Client: A loop tyrosine, flanked by acidic residues and greasy helices, marks this site on an anti-sigma factor antagonist from Coriobacteriales.

The target is: MDLSIKTTTDAGASTVTVTGEVDVSNANELREALDAVLGQTPAGISVDLAQVAYIDSTGIGVLVGAATRSADAGVTFAVTNPQPNVRRVLGLLGVEGQLNISD

The starting antibody Fv is: VH: QVQLVQSGAEVKKPGASVKVSCKASGYISILFDMHWVRQAPGQGLEWMGRIHPIFGKTKYAPRLQDRVTMTRDTSTSTVYMELSSLRSEDTAVYYCARNGDGFFSGLAYWGQGTTVTVSS VL: DVVMTQSPLSLPVTLGQPASISCKSSQSLSNEFSPRFINWFQQRPGQSPRRLIYETSKRASGVPDRFSGSGSGTDFTLKISRVEAEDVGVYYCMQPASLPATFGQGTRLEIK

This is the structural model for those sequences.
């Protein structure tokens, strides 16, 4: 499944909606999108994973990296709506707190 | 320490199928993709595909996608690779290999290899 | 598919001397924010491959510091500062980032 990334900004809060599968072959696209949003100095970034059925360790590393860079810049960062298996993997990897996960 | 233990050697006739297993030590191994790589006698390494144990998601090399199937059993930390319609050119050692524990690490752990011989 | 081209394919080396293996990709692989980094593997005679280097330059656990990796873009290098007898084997580079993952053809290192 091809990766699709859409960004919307409302009242300074940016939402990055990810659709498809994130793996080593396309994780760079996600990283670039998140860096572009962060470079606009938003009040916050929300990454919506509702339409993401699969994410590998590379994609998770991109999310963790973005969360870290956001924190360093004083920008709130959260991952929203992970599907059950994605949520399970994020939990077992111990990164739920870094990603501020919510449903 | 991560250990990958594969099933034993197989001798097959052309047209048959083979199913090779790879059992990973430890619960945490189900969090990472398992890859399959084969090596024909005297040849280099060829990536066949990968499977993620939790998601069940697979990706196969285009050259093999019509003949290879990868499955898993998370309760036993085991993945399987099945290759159908075997030909003599499929004679090779088949390895499973797991991604490393880091987010940007690949093929850190390798199984001992399973020799598959296809002959009439 | 990304083609990985190694040179040389055969590398006779005098014991104690340095060795260098080149790996070139048909497409750019450099990007520190993506796992497009090169891996290097060693396969000793009769054994499974062993990871030596990941992320282009990071040494895997248990790998001696005489092994080092470098490179970016399309050009990558594995170096052995002083070849020892145990280094005999075949060395492969691999790109994991563009599926199908692809290996170089291998470089056979021998002591002359």
């Amino acid at each position: 499944m091809d990766l699709s990334i859409k960004t919307t900004t409302d009242a300074g809060a940016s939402t990055v909606t990810v659709t498809g599968e994130v793996d080593v072959s396309n994780a760079n696209e996600l990283r670039e999108a998140l860096d572009a949003v962060l470079g606009q100095t938003p009040a916050g970034i929300s990454v919506d994973l509702a339409q993401v059925a699969y994410i590998d360790s590379t994609g998770i590393g991109v999310l963790v990296g973005a969360a870290t860079r956001s924190a360093d810049a004083g920008v709130t960062f959260a991952v929203t709506n992970p599907q059950p298996n994605v949520r399970r993997v994020l939990g077992l990897l111990g990164v739920e707190g870094q990603l501020n996960i919510s449903d | 320490q991560v250990q990958l233990v594969q099933s034993g050697a197989e001798v097959k006739k052309p047209g048959a199928s083979v199913k090779v297993s790879c059992k990973a030590s430890g619960y945490i191994s189900i969090l990472f993709d398992m890859h399959w790589v084969r090596q024909a006698p005297g040849q280099g390494l060829e990536w066949m595909g990968r499977i993620h144990p939790i998601f069940g998601k697979t990706k196969y090399a285009p050259r093999l996608q019509d003949r290879v199937t990868m499955t898993r059993d998370t309760s036993t930390s085991t993945v399987y690779m099945e290759l159908s319609s075997l030909r003599s050119e499929d004679t090779a050692v088949y390895y499973c290999a797991r991604n490393g524990d880091g987010f940007f690490s690949g093929l850190a752990y390798w199984g001992q290899g399973t020799t598959v011989t296809v002959s009439s | 598919d990304v083609v990985m081209t190694q040179s040389p394919l055969s590398l006779p080396v005098t014991l104690g001397q340095p060795a260098s293996i080149s790996c070139k990709s048909s497409q750019s692989l450099s990007n520190e924010f993506s796992p497009r980094f090169i891996n290097w593997f060693q396969q000793r005679p009769g054994q499974s491959p062993r990871r030596l280097i990941y992320e282009t330059s990071k040494r895997a656990s248990g790998v001696p510091d005489r092994f080092s990796g470098s490179g970016s873009g399309t050009d990558f290098t594995l170096k052995i500062s002083r070849v020892e007898a145990e280094d005999v084997g075949v060395y492969y580079c691999m790109q994991p980032a563009s599926l199908p993952a692809t290996f170089g053809q291998g470089t056979r290192l021998e002591i002359k």

Consultant: The structures and binding effects are computed, not measured, and may be mistaken. Numbering runs sequentially along each chain. Antibody residues carry VH or VL; the rest are the target's.

Client: Round one is VH F to H at position 55, in CDR-H2. The phenylalanine lies against the target's A53, Y54, N85, V86 and V89.

Consultant: The modelled interface deteriorates sharply, and no reliable pose emerges. Histidine is probably too polar beside those valines.

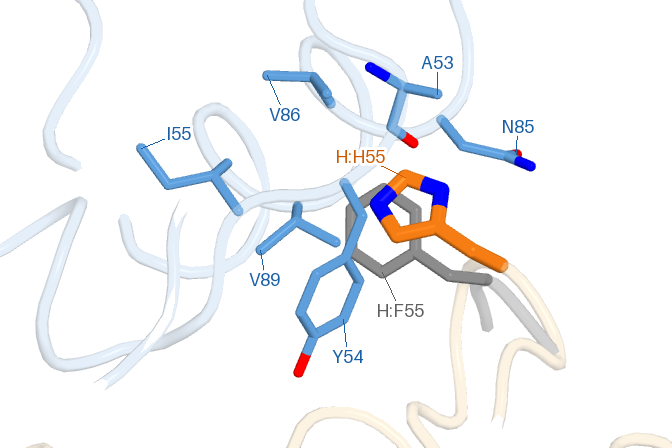
VH F to H at position 55 is overlaid on the earlier pose near Y54, V86 and V89, with the old side chain gray, the new orange and target residues blue. These views use one predicted model apiece and draw its polar contacts as dashes; the text counts only contacts that most of the models share.

Client: What about VH D to Y at position 33? This CDR-H1 aspartate hydrogen-bonds to Y54 but sits near the similarly charged D56.

Consultant: That is predicted to be strongly deleterious. The placement becomes uncertain; perhaps tyrosine's bulk costs more than removing the repulsion saves.

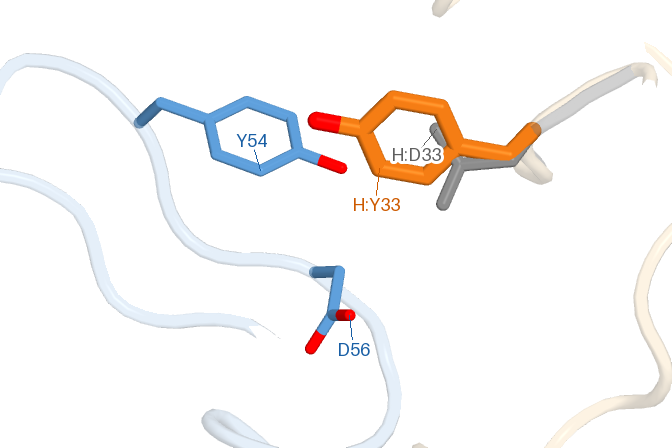
VH D to Y at position 33 is overlaid on the earlier pose beside Y54 and D56.

Client: Round three pairs VH L to W at position 31 with VL N to Q at position 31. The leucine contacts V89, L92 and L93; the asparagine grazes N28.

Consultant: The pair is inferior by the score, with no dependable pose. Tryptophan may crowd the helix, but neither mutation is tested alone.

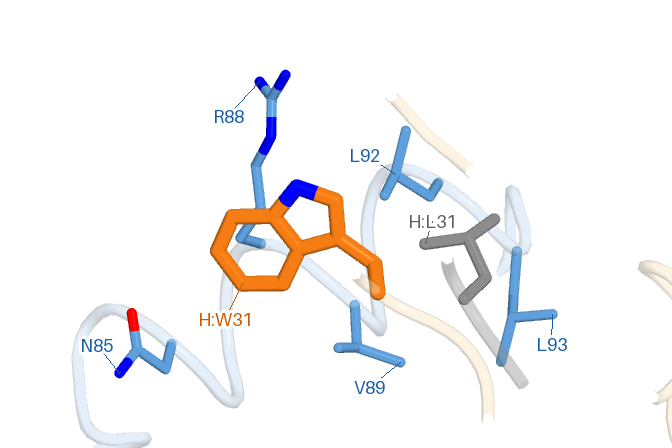
VH L to W at position 31 appears with V89, L92 and L93.

Client: And VH F to N at position 103, where the CDR-H3 ring rests on G61?

Consultant: The modelled interaction gets much weaker, and the pose is unresolved. Glycine leaves an open patch on a helix, which a broad ring plausibly covers better than a small amide.

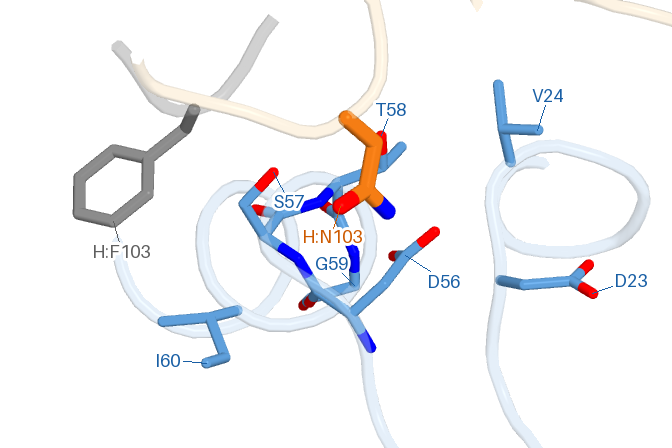
VH F to N at position 103 is overlaid on the earlier pose near S57, T58 and I60.

Client: Round five combines VH F to R at position 103, VH F to Y at position 104 and VL L to V at position 99. The rings meet G61 and T58 respectively; the leucine brushes D23 and S25.

Consultant: By the score, this is far inferior. No trustworthy contacts emerge. Putting charge in place of a nonpolar ring is one suspect among three.

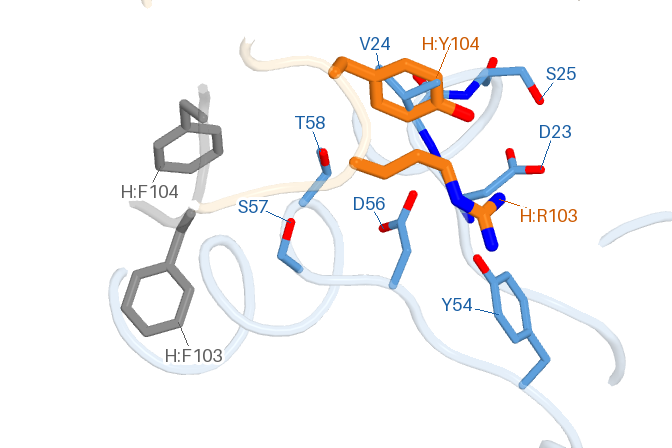
VH F to R at position 103 and F to Y at position 104 are overlaid on the earlier pose near D56, S57 and T58.

Client: What of VH D to K at position 33 with VH F to S at position 103? The originals touch Y54 and G61, respectively.

Consultant: The modelled interface deteriorates greatly, leaving no clear pose. Lysine could in principle complement D56, but losing the ring may outweigh that. The start remains the baseline.

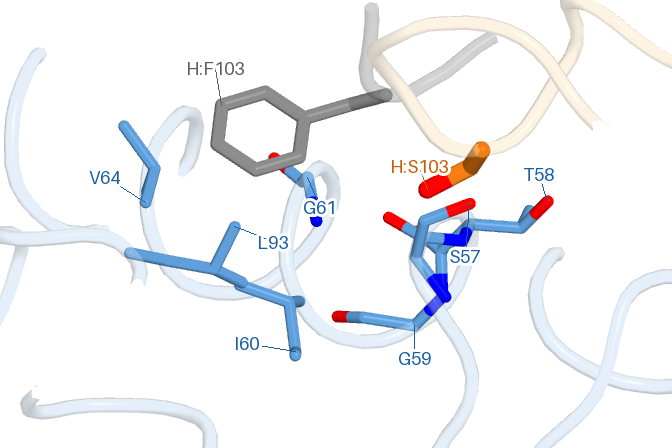
VH F to S at position 103 is overlaid on the earlier pose near I60, G61 and V64.

Client: Round seven makes VH L to V at position 31 and VH I to F at position 54. The leucine meets V89, L92 and L93, the isoleucine N85, R88 and V89.

Consultant: The modelled interface improves, and both join the baseline. Each keeps its partners, while VH I28 gains L92 and VH F32 gains L93. VH D33 loses its hydrogen bond to Y54, and VH F55 leaves A53. Redistributing nonpolar bulk may seat the loops better along the helix.

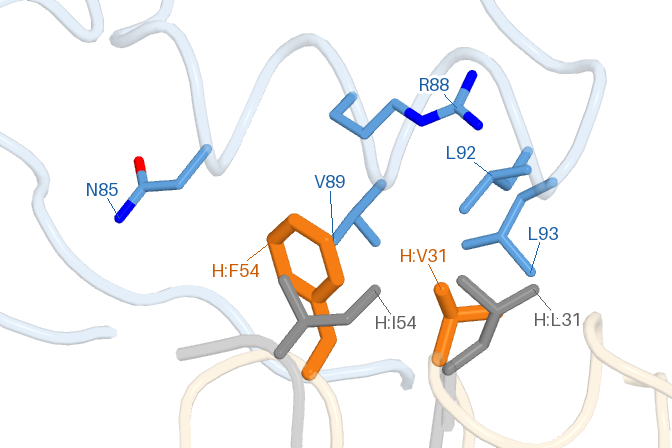
VH L to V at position 31 and I to F at position 54 appear with R88, V89, L92 and L93.

Client: In CDR-L1, how about VL F to I at position 33 and VL F to L at position 37? The first ring contacts A27, N28, R31 and V62, the second V24 and T58.

Consultant: Together they are predicted to be beneficial and carry forward. VL I33 keeps N28, and VL L37 only skims V24. These reduced contacts don't explain the gain.

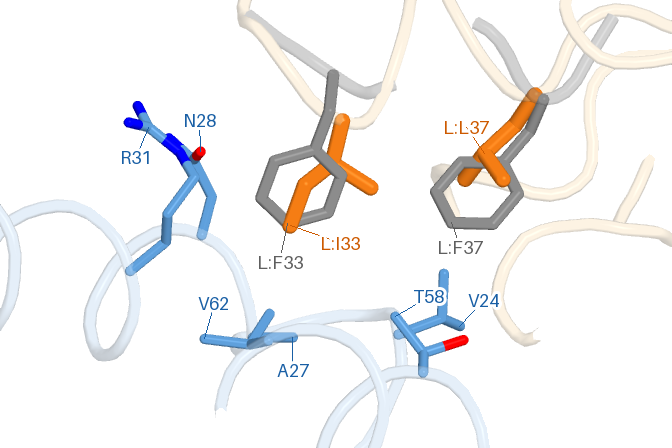
VL F to I at position 33 and F to L at position 37 appear with V24, N28, R31 and T58.

Client: Round nine is VL P to G at position 96, in CDR-L3. The proline hardly reaches V24.

Consultant: The modelled interaction gets stronger, so glycine stays. It is equally peripheral, but VH F103 gains a backbone hydrogen bond to S57 and contact with V95. Added flexibility may let neighbouring CDR-H3 settle.

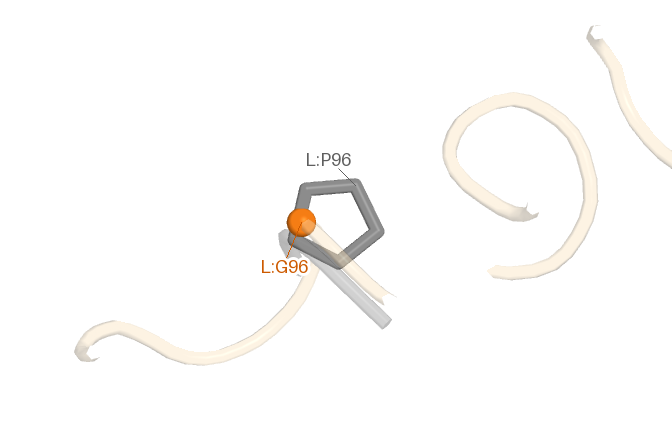
VL P to G at position 96 is shown with no target residue close enough to draw.

Client: Then take VH F to D at position 103 with VL G to A at position 96. The phenylalanine now bonds to S57 and covers I60, G61, V64 and V95; the glycine grazes V24.

Consultant: The combination is predicted to be severely deleterious. VH D103 holds no stable contact, VL A96 still grazes V24, and VL N31 loses N28. A carboxylate presumably suits that hydrophobic patch poorly.

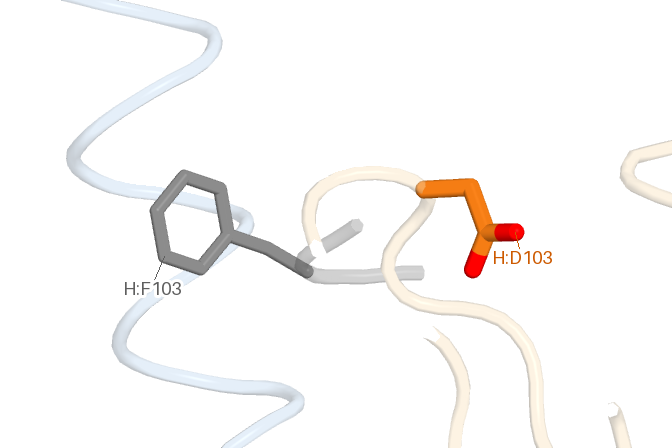
VH F to D at position 103 is shown with the old binder overlaid on the new pose and no target residue within drawing range.

Client: Round eleven has VH H to L at position 52, VH F to V at position 55 and VL G to Y at position 96. Both VH residues touch Y54, the phenylalanine also N85, V86 and V89; the glycine skims V24.

Consultant: It is far inferior to the baseline by the score. Both VH replacements touch only Y54, and VL Y96 rests against V24. VH R50 trades a D56 salt bridge for a Y54 hydrogen bond, and VH K59 pairs with D23, but VH I28 loses L92 and VH F103 its S57 bond. Uncovering the target's valines may matter, consistent with round one.

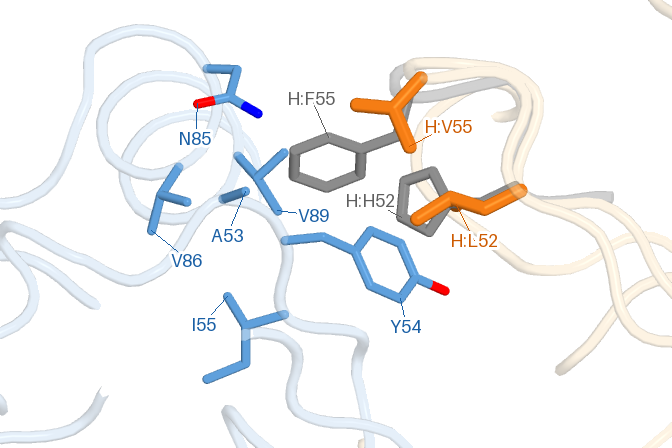
VH H to L at position 52 and F to V at position 55 appear with Y54, N85, V86 and V89.

Client: What about VH R to N at position 50, VH H to F at position 52 and VL I to F at position 38? The arginine pairs with D56, the histidine touches Y54, and the isoleucine has no lasting target contact.

Consultant: This set is superior by the score and becomes the baseline. VH F52 spans Y54, D56 and V89, while neither other replacement steadily engages the target. VH K59 gains a salt bridge to D23, and VL L37 loses V24. Broader ring packing may outweigh the lost arginine bridge, though no mutation is isolated.

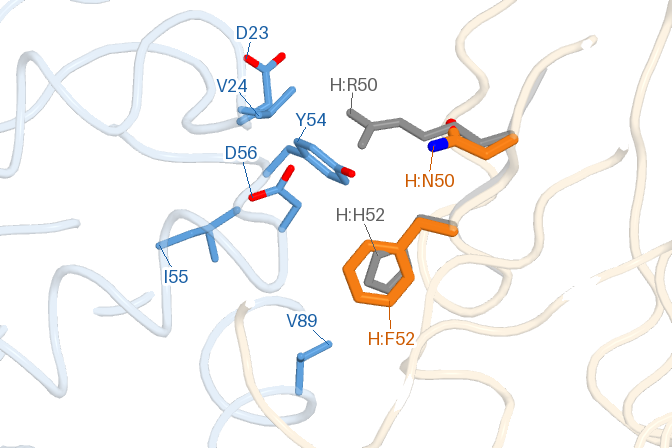
VH R to N at position 50 and H to F at position 52 appear with D23, Y54, D56 and V89.

Client: Round thirteen is VL A to W at position 97, where alanine just brushes V24.

Consultant: It is predicted to be neutral, so alanine stays. Tryptophan also just brushes V24, although VL I33 picks up A27. The extra bulk probably finds little to bury.

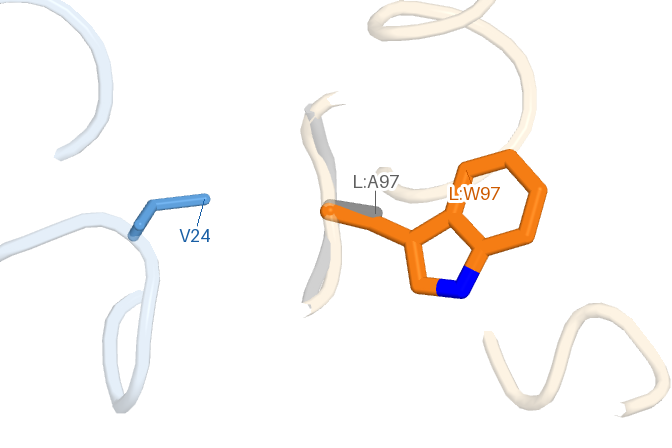
VL A to W at position 97 appears with V24.

Client: And VH F to V at position 103, given that residue's S57 bond and its contacts with I60, G61, V64 and V95?

Consultant: The modelled interaction gets far weaker. Valine keeps the backbone bond and G61 but loses the rest, while VL I33 gains V62. Being hydrophobic seems insufficient without the ring's reach.

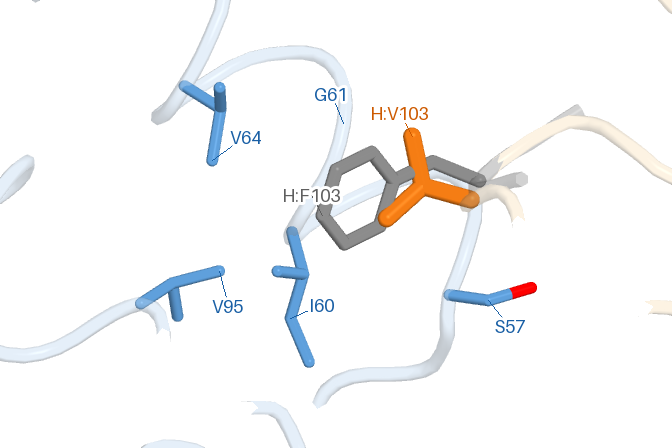
VH F to V at position 103 appears with S57, I60, G61, V64 and V95.

Client: Round fifteen pairs VH F to I at position 32 with VH F to L at position 104. The former touches L93, the latter T58 and G61.

Consultant: Here the modelled interface deteriorates. VH I32 has no steady partner, VH L104 keeps only T58, and VH I28 loses L92. The smaller side chains probably leave gaps, though their shares can't be separated.

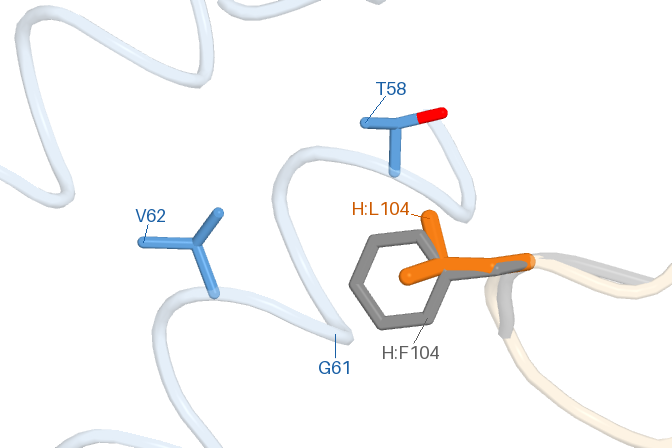
VH F to L at position 104 appears with T58, G61 and V62.

Client: Which design is best overall?

Consultant: Round twelve's, which also carries the mutations of rounds seven, eight and nine. It is far superior to the start by the score, with a confidently predicted interface.

Its sequence is: VH: QVQLVQSGAEVKKPGASVKVSCKASGYISIVFDMHWVRQAPGQGLEWMGNIFPFFGKTKYAPRLQDRVTMTRDTSTSTVYMELSSLRSEDTAVYYCARNGDGFFSGLAYWGQGTTVTVSS VL: DVVMTQSPLSLPVTLGQPASISCKSSQSLSNEISPRLFNWFQQRPGQSPRRLIYETSKRASGVPDRFSGSGSGTDFTLKISRVEAEDVGVYYCMQGASLPATFGQGTRLEIK

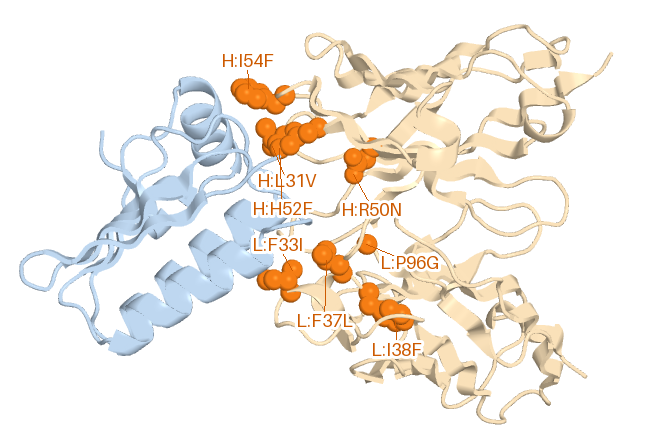
The final complex shows the target in pale blue and the binder in pale orange, with side chains changed from the start as orange spheres.

Client: So what does this target want?

Consultant: The predictions favor phenylalanine at VH 103, over the hydrophobic patch around G61, and at VH 55, between Y54 and V89. Single mutations support both. Combined mutations suggest rings at VH 32, 52, 54 and 104 too, with a compact nonpolar residue at VH 31. In the best model, VH K57, VH K59 and VL E32 add salt bridges to E21, D23 and R31, respectively.

In VL, the predictions favor glycine over proline at 96 and the aliphatic pair at 33 and 37. They argue against smaller or polar replacements at VH 55 and 103, and against tyrosine at VH 33.